Interviewer: What is the target, and where does the binder sit?

Designer: It is a PilZ domain-containing protein from Pontibacterium, possibly just one domain. The site combines a helical stretch near its C-terminus with loops from earlier in the chain. The binder is a helical miniprotein of 76 residues. Every structure and binding effect here is computed, not measured.

Interviewer: The target sequence is: MIEFQYEYESGRRAYRHDVVDSDGFRLTVAGHVCEAVNLSENGVAYRAVGPMGEDLKPAELEFSLDGVPISVCCNLQCVRVDAGIHCCTFTAMSERQHLMLSRFIMQCQKAYIRRERGVR

The starting binder is: NFYKENMKIVERGRKMHDELKEKGVEPETLRNIISILNAAEVWVDAGDEKQYEKVMKNLKEFLKEQGLEKYIKDIQ

In silico complex, binder last:
């Protein structure tokens, strides 16, 4: 059974999407391509070596909507590190960029469910 | 059928969102509404009535929390 996870904290609602290669999602943090583990409308978790930094890190999110390449430049604020996974929130993202990201996540979730239900 | 009827409800929800944006509702509230509507669309697309109903219940509860309960009629 496939379920979406909603996180509800202080009036926020977001679900996390486990990133897979077929999503075509590319994350660059401070000029380095990084392995994104999961993605939500509010943040990204990515694998990196080292402690949680205090500084905002510049980031670029690359993906496609209906065959059109999209690039979103923003900043990441790391809020915790768990087992080499840096869990970060997005800042400096416009409302249009949030909308495009939200649509990309919906596209990924539809594809995930179709694959999982087709397998079962 | 389930898809046709409930995709219409989701689309009314998207029109509701656009109206709320024009009325100056906080951007974070608007983003949450879009996130829930996107999840609802995913479940309509999947044909999963139980998950869709759970998501729509969450949307109605969110609208009440935000003082927007008069808009619940748009998503029924």
């Amino acid at each position: 059974m496939i379920e979406f996870q909603y996180e509800y904290e202080s009036g926020r609602r977001a679900y996390r999407h486990d990133v897979v290669d077929s999503d075509g999602f590319r994350l660059t943090v401070a000029g380095h391509v990084c392995e994104a583990v999961n993605l939500s409308e509010n943040g990204v978790a990515y694998r990196a070596v080292g402690p949680m930094g205090e500084d905002l890190k510049p980031a670029e999110l690359e993906f496609s909507l209906d065959g059109v390449p999209i690039s979103v430049c923003c900043n990441l604020q790391c809020v915790r590190v768990d087992a080499g996974i840096h869990c970060c929130t997005f800042t400096a993202m416009s409302e249009r960029q949030h909308l495009m990201l939200s649509r990309f996540i919906m596209q990924c979730q539809k594809a995930y469910i179709r694959r999982e239900r087709g397998v079962r | 059928n389930f898809y046709k009827e409930n995709m219409k409800i989701v689309e009314r929800g998207r029109k509701m969102h656009d109206e709320l944006k024009e009325k100056g509702v906080e951007p974070e509230t608007l983003r949450n509404i879009i996130s829930i509507l996107n999840a609802a669309e995913v479940w309509v697309d999947a044909g999963d009535e139980k998950q869709y109903e759970k998501v729509m219940k969450n949307l109605k509860e969110f609208l009440k929390e935000q003082g927007l309960e008069k808009y619940i009629k748009d998503i029924q």

We compare each variant with the baseline, the best design so far. In binder helix 2, Ile34 only grazes target Leu99 and Ser102. Does I34A leave binding increased, decreased or unchanged?

Designer: Decreased, by prediction. Ala34 makes no lasting contact with the target. So little contact is lost that the cause may lie elsewhere, perhaps in how isoleucine supports the binder's fold. The starting design remains the baseline.

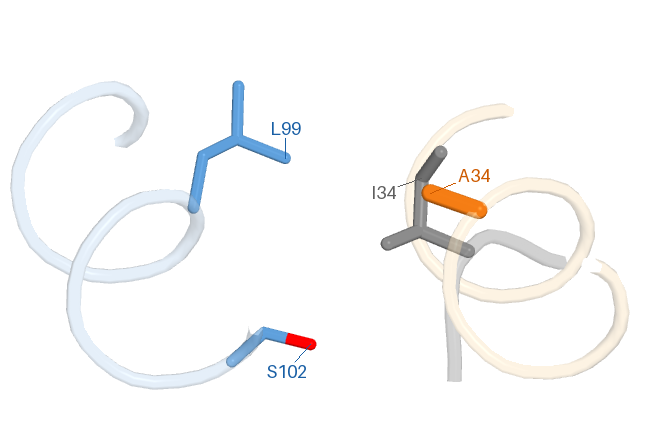
I34A is shown with the old side chain in gray, the new one in orange, and target Leu99 and Ser102 in blue. Dashes in these pictures mark polar contacts in a single prediction; some don't hold up in repeat predictions, and the text doesn't count them.

Interviewer: I34V/D45L changes that isoleucine along with Asp45, also in helix 2, which rests against target Lys110 and forms a salt bridge with Arg114. Positive, negative or null for affinity?

Designer: Strongly negative, the prediction says. Val34 just brushes target Ser102, and Leu45 finds no steady partner. The binder shifts, gaining contacts with target Tyr15, Glu41 and Asn42 but losing the salt bridge from its own Glu41 to target Lys110. Lost charge pairing may be responsible, though the mutations cannot be separated.

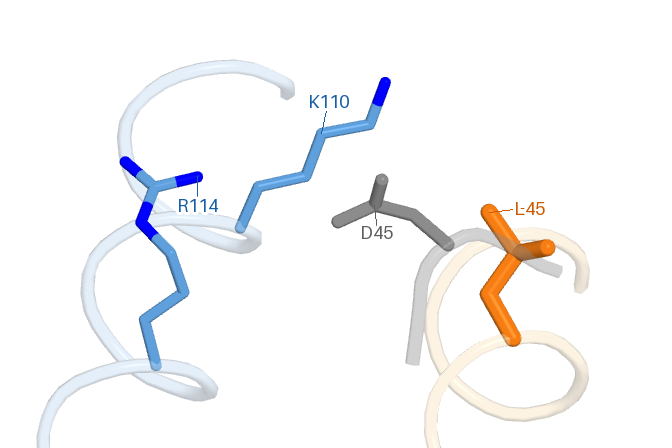
D45L is shown beside target Lys110 and Arg114.

Interviewer: In helix 2, binder Asn38 hydrogen-bonds to target Ser102 and touches Met106, while binder Val42 nestles among target Phe4, Met106, Gln109 and Lys110. What would you anticipate from N38T/V42I?

Designer: A steep decline in predicted binding. The variant has no reliable placement, so its contacts are unknown. Threonine may fall short of the serine, or isoleucine may crowd a snug site.

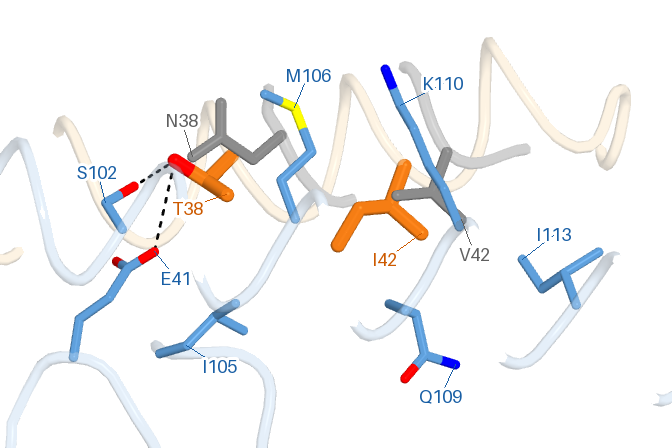
N38T and V42I appear with target residues including Ser102, Met106, Gln109 and Lys110.

Interviewer: Binder Ser35, in helix 2, hydrogen-bonds to target Glu41. Is S35H likely to make the binder stickier?

Designer: No, predicted binding is about the same, so serine stays. His35 lies against target Arg13 and Glu41 and hydrogen-bonds to the Arg13 backbone. One polar interaction seems to replace another without net benefit.

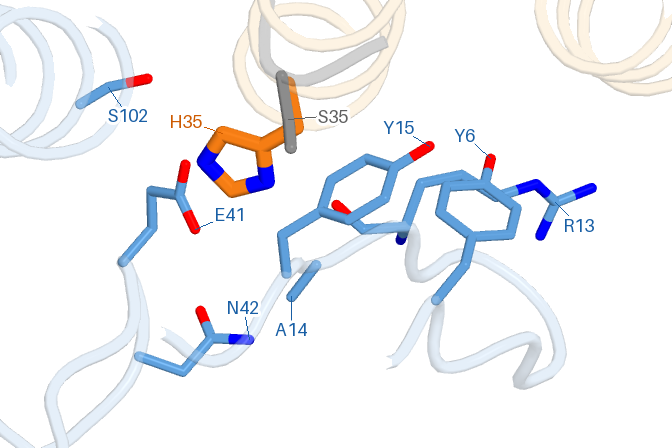
S35H is shown among target residues including Arg13, Tyr15 and Glu41.

Interviewer: V42Y puts an aromatic ring where the binder's valine meets target Phe4 and Met106. How would you classify its effect on binding?

Designer: Greatly decreased, as computed. No dependable bound arrangement emerges. Tyrosine is probably too bulky for the space between the target's loop and helix.

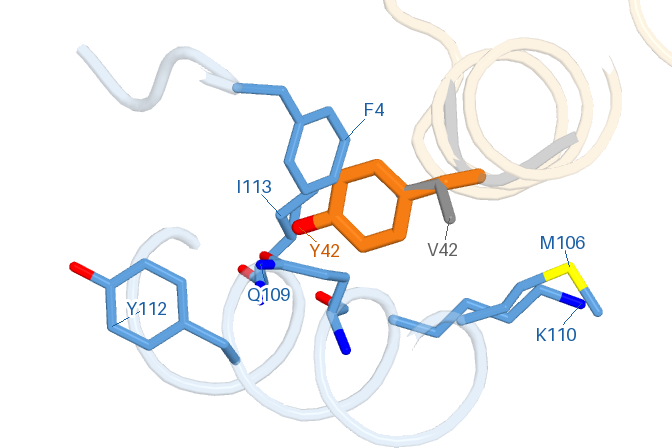
V42Y is laid onto the earlier design's pose, near target Phe4, Met106, Gln109 and Ile113.

Interviewer: N38H/N58H replaces binder Asn38, the partner of target Ser102 and Met106, and binder Asn58 in helix 3, which skims target Arg13. How do you rate it for affinity?

Designer: Positive, by prediction, and it becomes the baseline. His38 keeps the hydrogen bond to target Ser102 and lies against Ser102, Arg103 and Met106. Binder His58 meets target Tyr6, and binder Ala39 gains contact with target Tyr15. The rings plausibly add packing surface while remaining polar, but neither mutation can be credited alone.

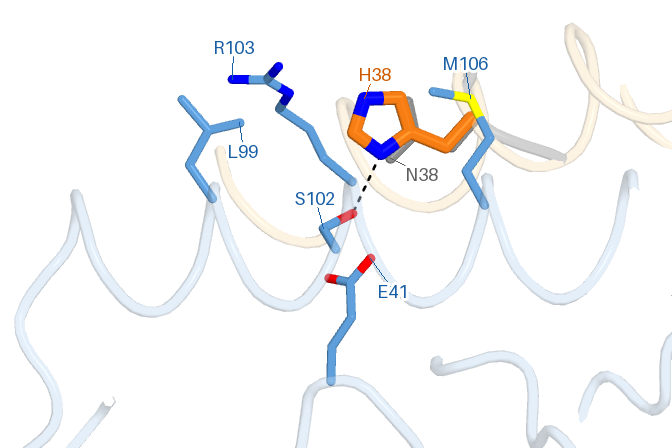
N38H appears with target residues including Ser102, Arg103 and Met106.

Interviewer: Binder Asp48, in a loop, pairs with target Arg117. Binder Glu65, in helix 3, pairs with target Arg13 and hydrogen-bonds to Tyr8. What do you expect from D48H/E65W?

Designer: A large drop in modelled binding. Neither His48 nor Trp65 holds on to the target. Removing acidic partners from these arginines is the likely cost, though each one's share is unclear.

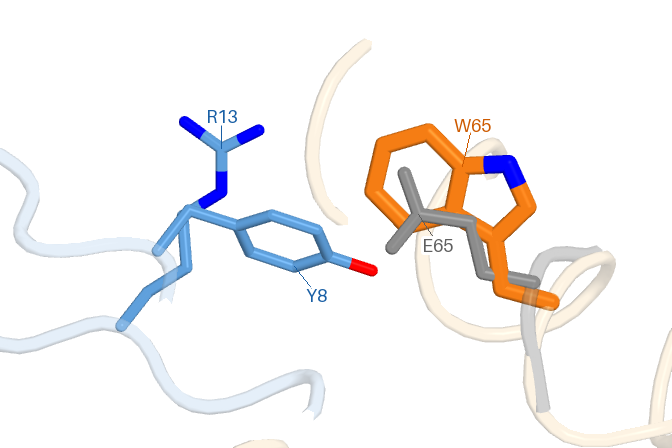
E65W is shown beside target Tyr8 and Arg13.

Interviewer: Binder Arg31, in helix 2, forms a salt bridge with target Glu95 and leans on His98. R31M/H38L replaces it and the histidine bonded to target Ser102. Is that stickier?

Designer: No, it is predicted to be far less sticky, with no trustworthy docking. Methionine and leucine cannot supply that salt bridge and hydrogen bond, and either loss could matter.

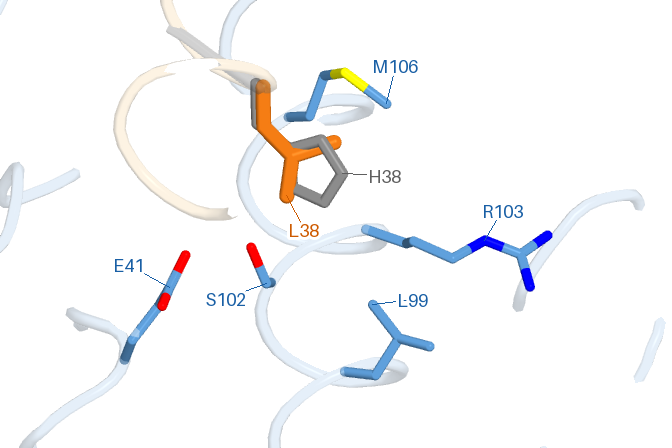
H38L is overlaid on the earlier design's pose, near target Ser102, Arg103 and Met106.

Interviewer: V42M gives the binder a flexible side chain where valine touches target Phe4, Met106, Gln109 and Lys110. Is binding increased, decreased or unchanged?

Designer: Sharply decreased in the prediction, and the binder's position becomes uncertain. Being hydrophobic is apparently not enough here. The site seems to suit valine's short, branched shape.

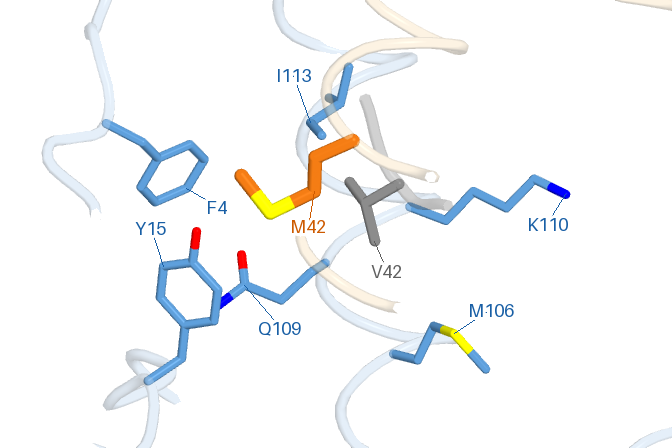
V42M is shown among target residues including Phe4, Met106, Gln109 and Lys110.

Interviewer: Binder Ile36, in helix 2, touches target Tyr6, and binder Asp48 still pairs with target Arg117. How does I36F/D48K rate for affinity?

Designer: Very negative, as modelled. Phe36 lies against target Arg13 and Ala14, while Lys48 pairs with target Glu116. The binder moves, gaining hydrogen bonds to target Tyr15, Asn42 and Gln109. However, its Ser35 loses the bond to target Glu41, and its His38 loses packing against target Ser102 and Arg103. The new contacts apparently fail to make up for the disturbed fit.

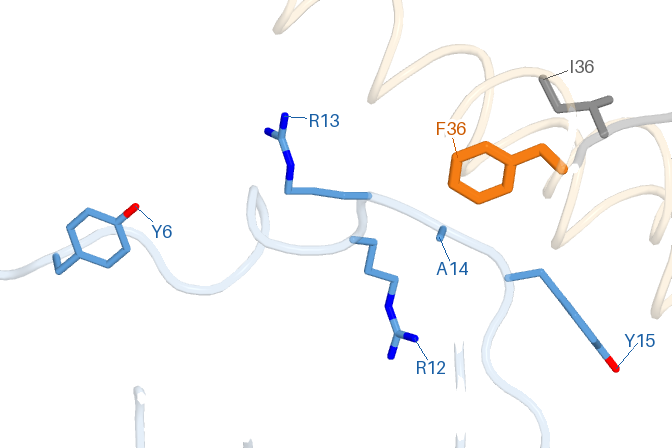
I36F appears with target residues including Tyr6, Arg13 and Ala14.

Interviewer: The binder's own Glu41, in helix 2, touches target Met106 and forms a salt bridge with Lys110. E41R/E65L changes it and the glutamate that engages target Tyr8 and Arg13. What would you anticipate?

Designer: A severe decline in computed binding, with no convincing placement. Arginine may repel target Lys110, and leucine cannot pair with target Arg13. Either could contribute.

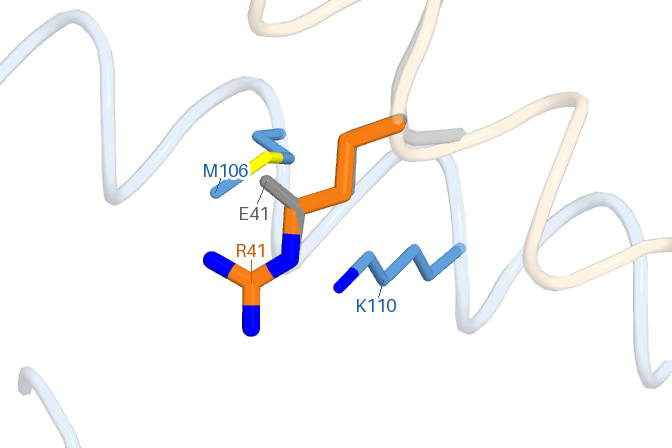
E41R is laid onto the earlier design's pose beside target Met106 and Lys110.

Interviewer: Binder Ala39, in helix 2, sits against target Phe4 and Tyr15. Is A39V likely to make it stickier?

Designer: Yes, it is predicted to be stickier, and A39V joins the baseline. Val39 rests on target Tyr15. Binder Ile36 now reaches that tyrosine too, binder Trp43 meets target Ile2, and binder Asn32 hydrogen-bonds to target Asn42. Binder Glu41 loses its packing against target Lys110, and binder Glu65 its bond to target Tyr8. A little more nonpolar bulk probably seats the helix better against the target's loops.

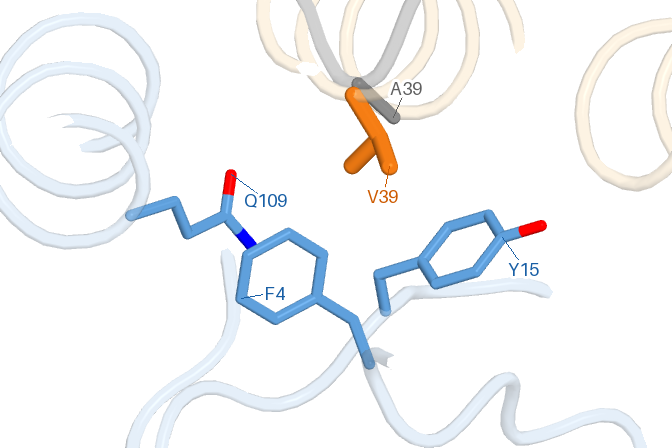
A39V is shown with target Phe4, Tyr15 and Gln109.

Interviewer: Binder Arg31 now touches target Glu41, Glu95 and His98, keeping its salt bridge, and binder Glu65 pairs with target Arg13. How would you classify binding with R31K/E65M?

Designer: Much decreased, by prediction, and no bound structure can be trusted. Lysine keeps the charge but has less reach than arginine, while methionine gives up a salt bridge. Every Glu65 replacement so far fares badly, but always alongside another mutation.

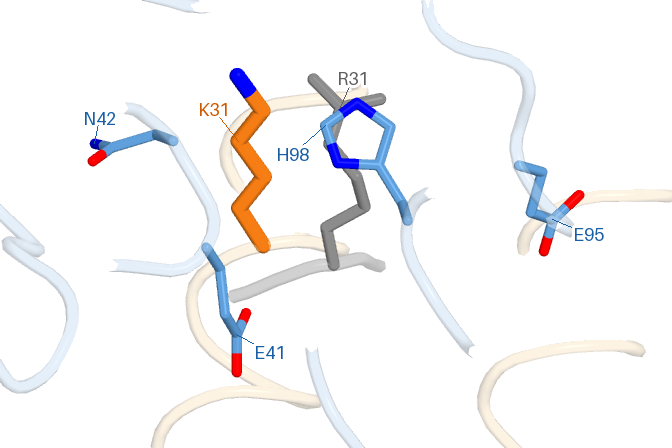
R31K appears beside target Glu41, Asn42, Glu95 and His98.

Interviewer: Binder Ser35 now rests against target Glu41, and binder Val42 has target Ile113 among its neighbours. Is S35N/V42L positive, negative or null for affinity?

Designer: Heavily negative in the modelling, with no settled position for the binder. Leucine may overfill the valine's site, consistent with the other larger replacements, although Asn35 could also be at fault.

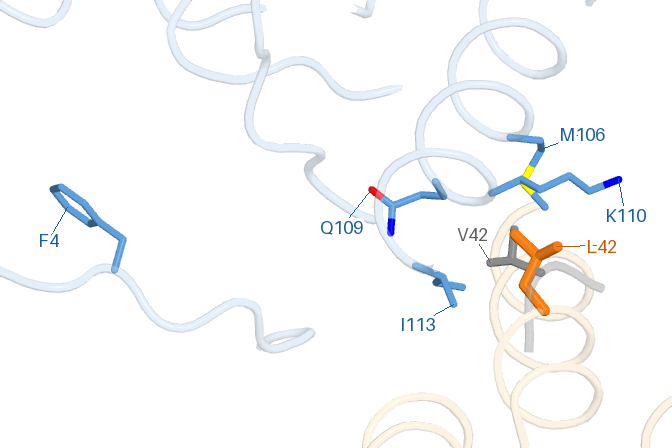
V42L is shown among target Phe4, Met106, Gln109, Lys110 and Ile113.

Interviewer: What would you anticipate from S35L alone, replacing the binder serine next to target Glu41?

Designer: A major fall in expected binding, again without a credible complex. Histidine is tolerated here, so size alone is an unlikely explanation. More probably, leucine fits poorly among groups that need hydrogen-bond partners.

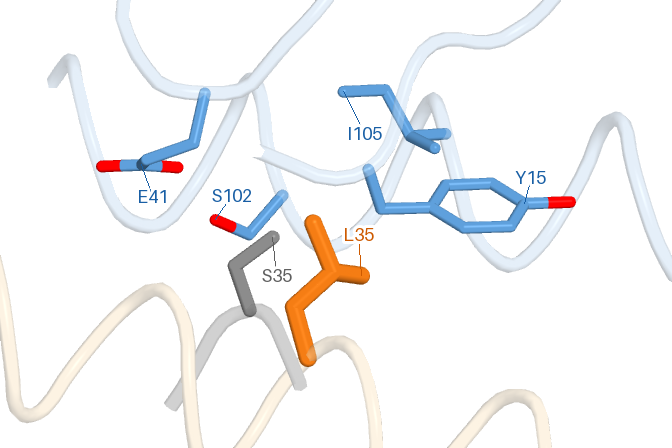
S35L appears with target Tyr15, Glu41, Ser102 and Ile105.

Interviewer: Binder Glu41 still touches target Met106 and pairs with Lys110. Is E41L likely to make the binder stickier?

Designer: Yes, stickier by prediction, and it becomes the baseline. Leu41 keeps the contact with target Met106 and gives up the salt bridge. Elsewhere, target Glu95 switches partners from binder Arg31 to binder Lys21 in helix 1. Leucine plausibly suits the nonpolar methionine well enough to outweigh the lost charge pair.

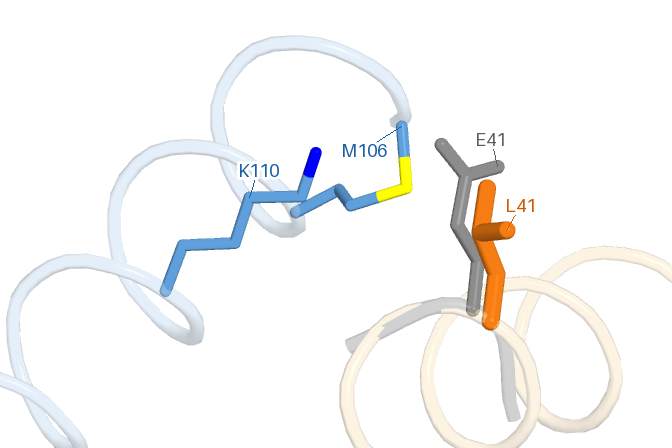
E41L is shown beside target Met106 and Lys110.

Interviewer: Which design comes out best overall?

Designer: The one carrying N38H/A39V/E41L/N58H. It is predicted to bind far better than the start, and its interface is modelled with confidence.

Its sequence is: NFYKENMKIVERGRKMHDELKEKGVEPETLRNIISILHVALVWVDAGDEKQYEKVMKHLKEFLKEQGLEKYIKDIQ

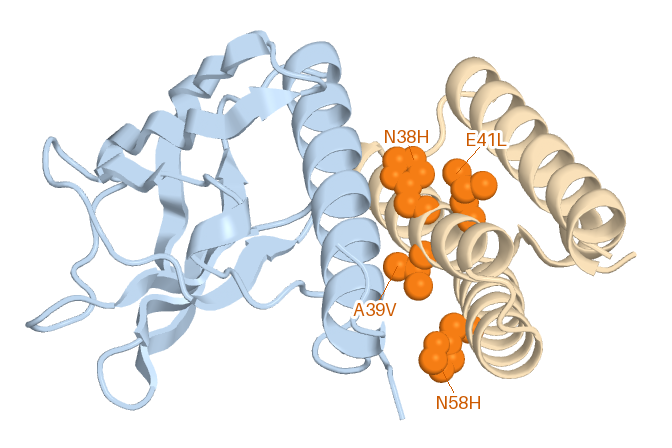
The whole final complex shows the target in pale blue and the binder in pale orange, with side chains that differ from the start as orange spheres.

Interviewer: What does this target want from a binder?

Designer: The predictions favor a closely fitted, nonpolar face on binder helix 2. Val42 sits at its centre, among target Phe4, Met106, Gln109, Lys110 and Ile113. Around it, binder Ile36 and Val39 cover target Tyr15, binder Leu41 meets target Met106, and binder Trp43 lies against target Ile2, Phe4 and Ile113.

They also favor hydrogen-bonding side chains beside that face: binder Ser35 for target Glu41, and the jointly introduced His38 and His58 for target Ser102 and Tyr15, respectively. At the edges, binder Lys21 and Glu65 offer opposite charges to target Glu95 and Arg13.

They argue against enlarging binder Val42, putting leucine at position 35 or trimming Ile34 to alanine. Binder Arg31, Asp45, Asp48 and Glu65 seem worth keeping, although that evidence comes only from paired mutations. A salt bridge is not always worth preserving, however: beside target Met106, the predictions prefer a nonpolar side chain.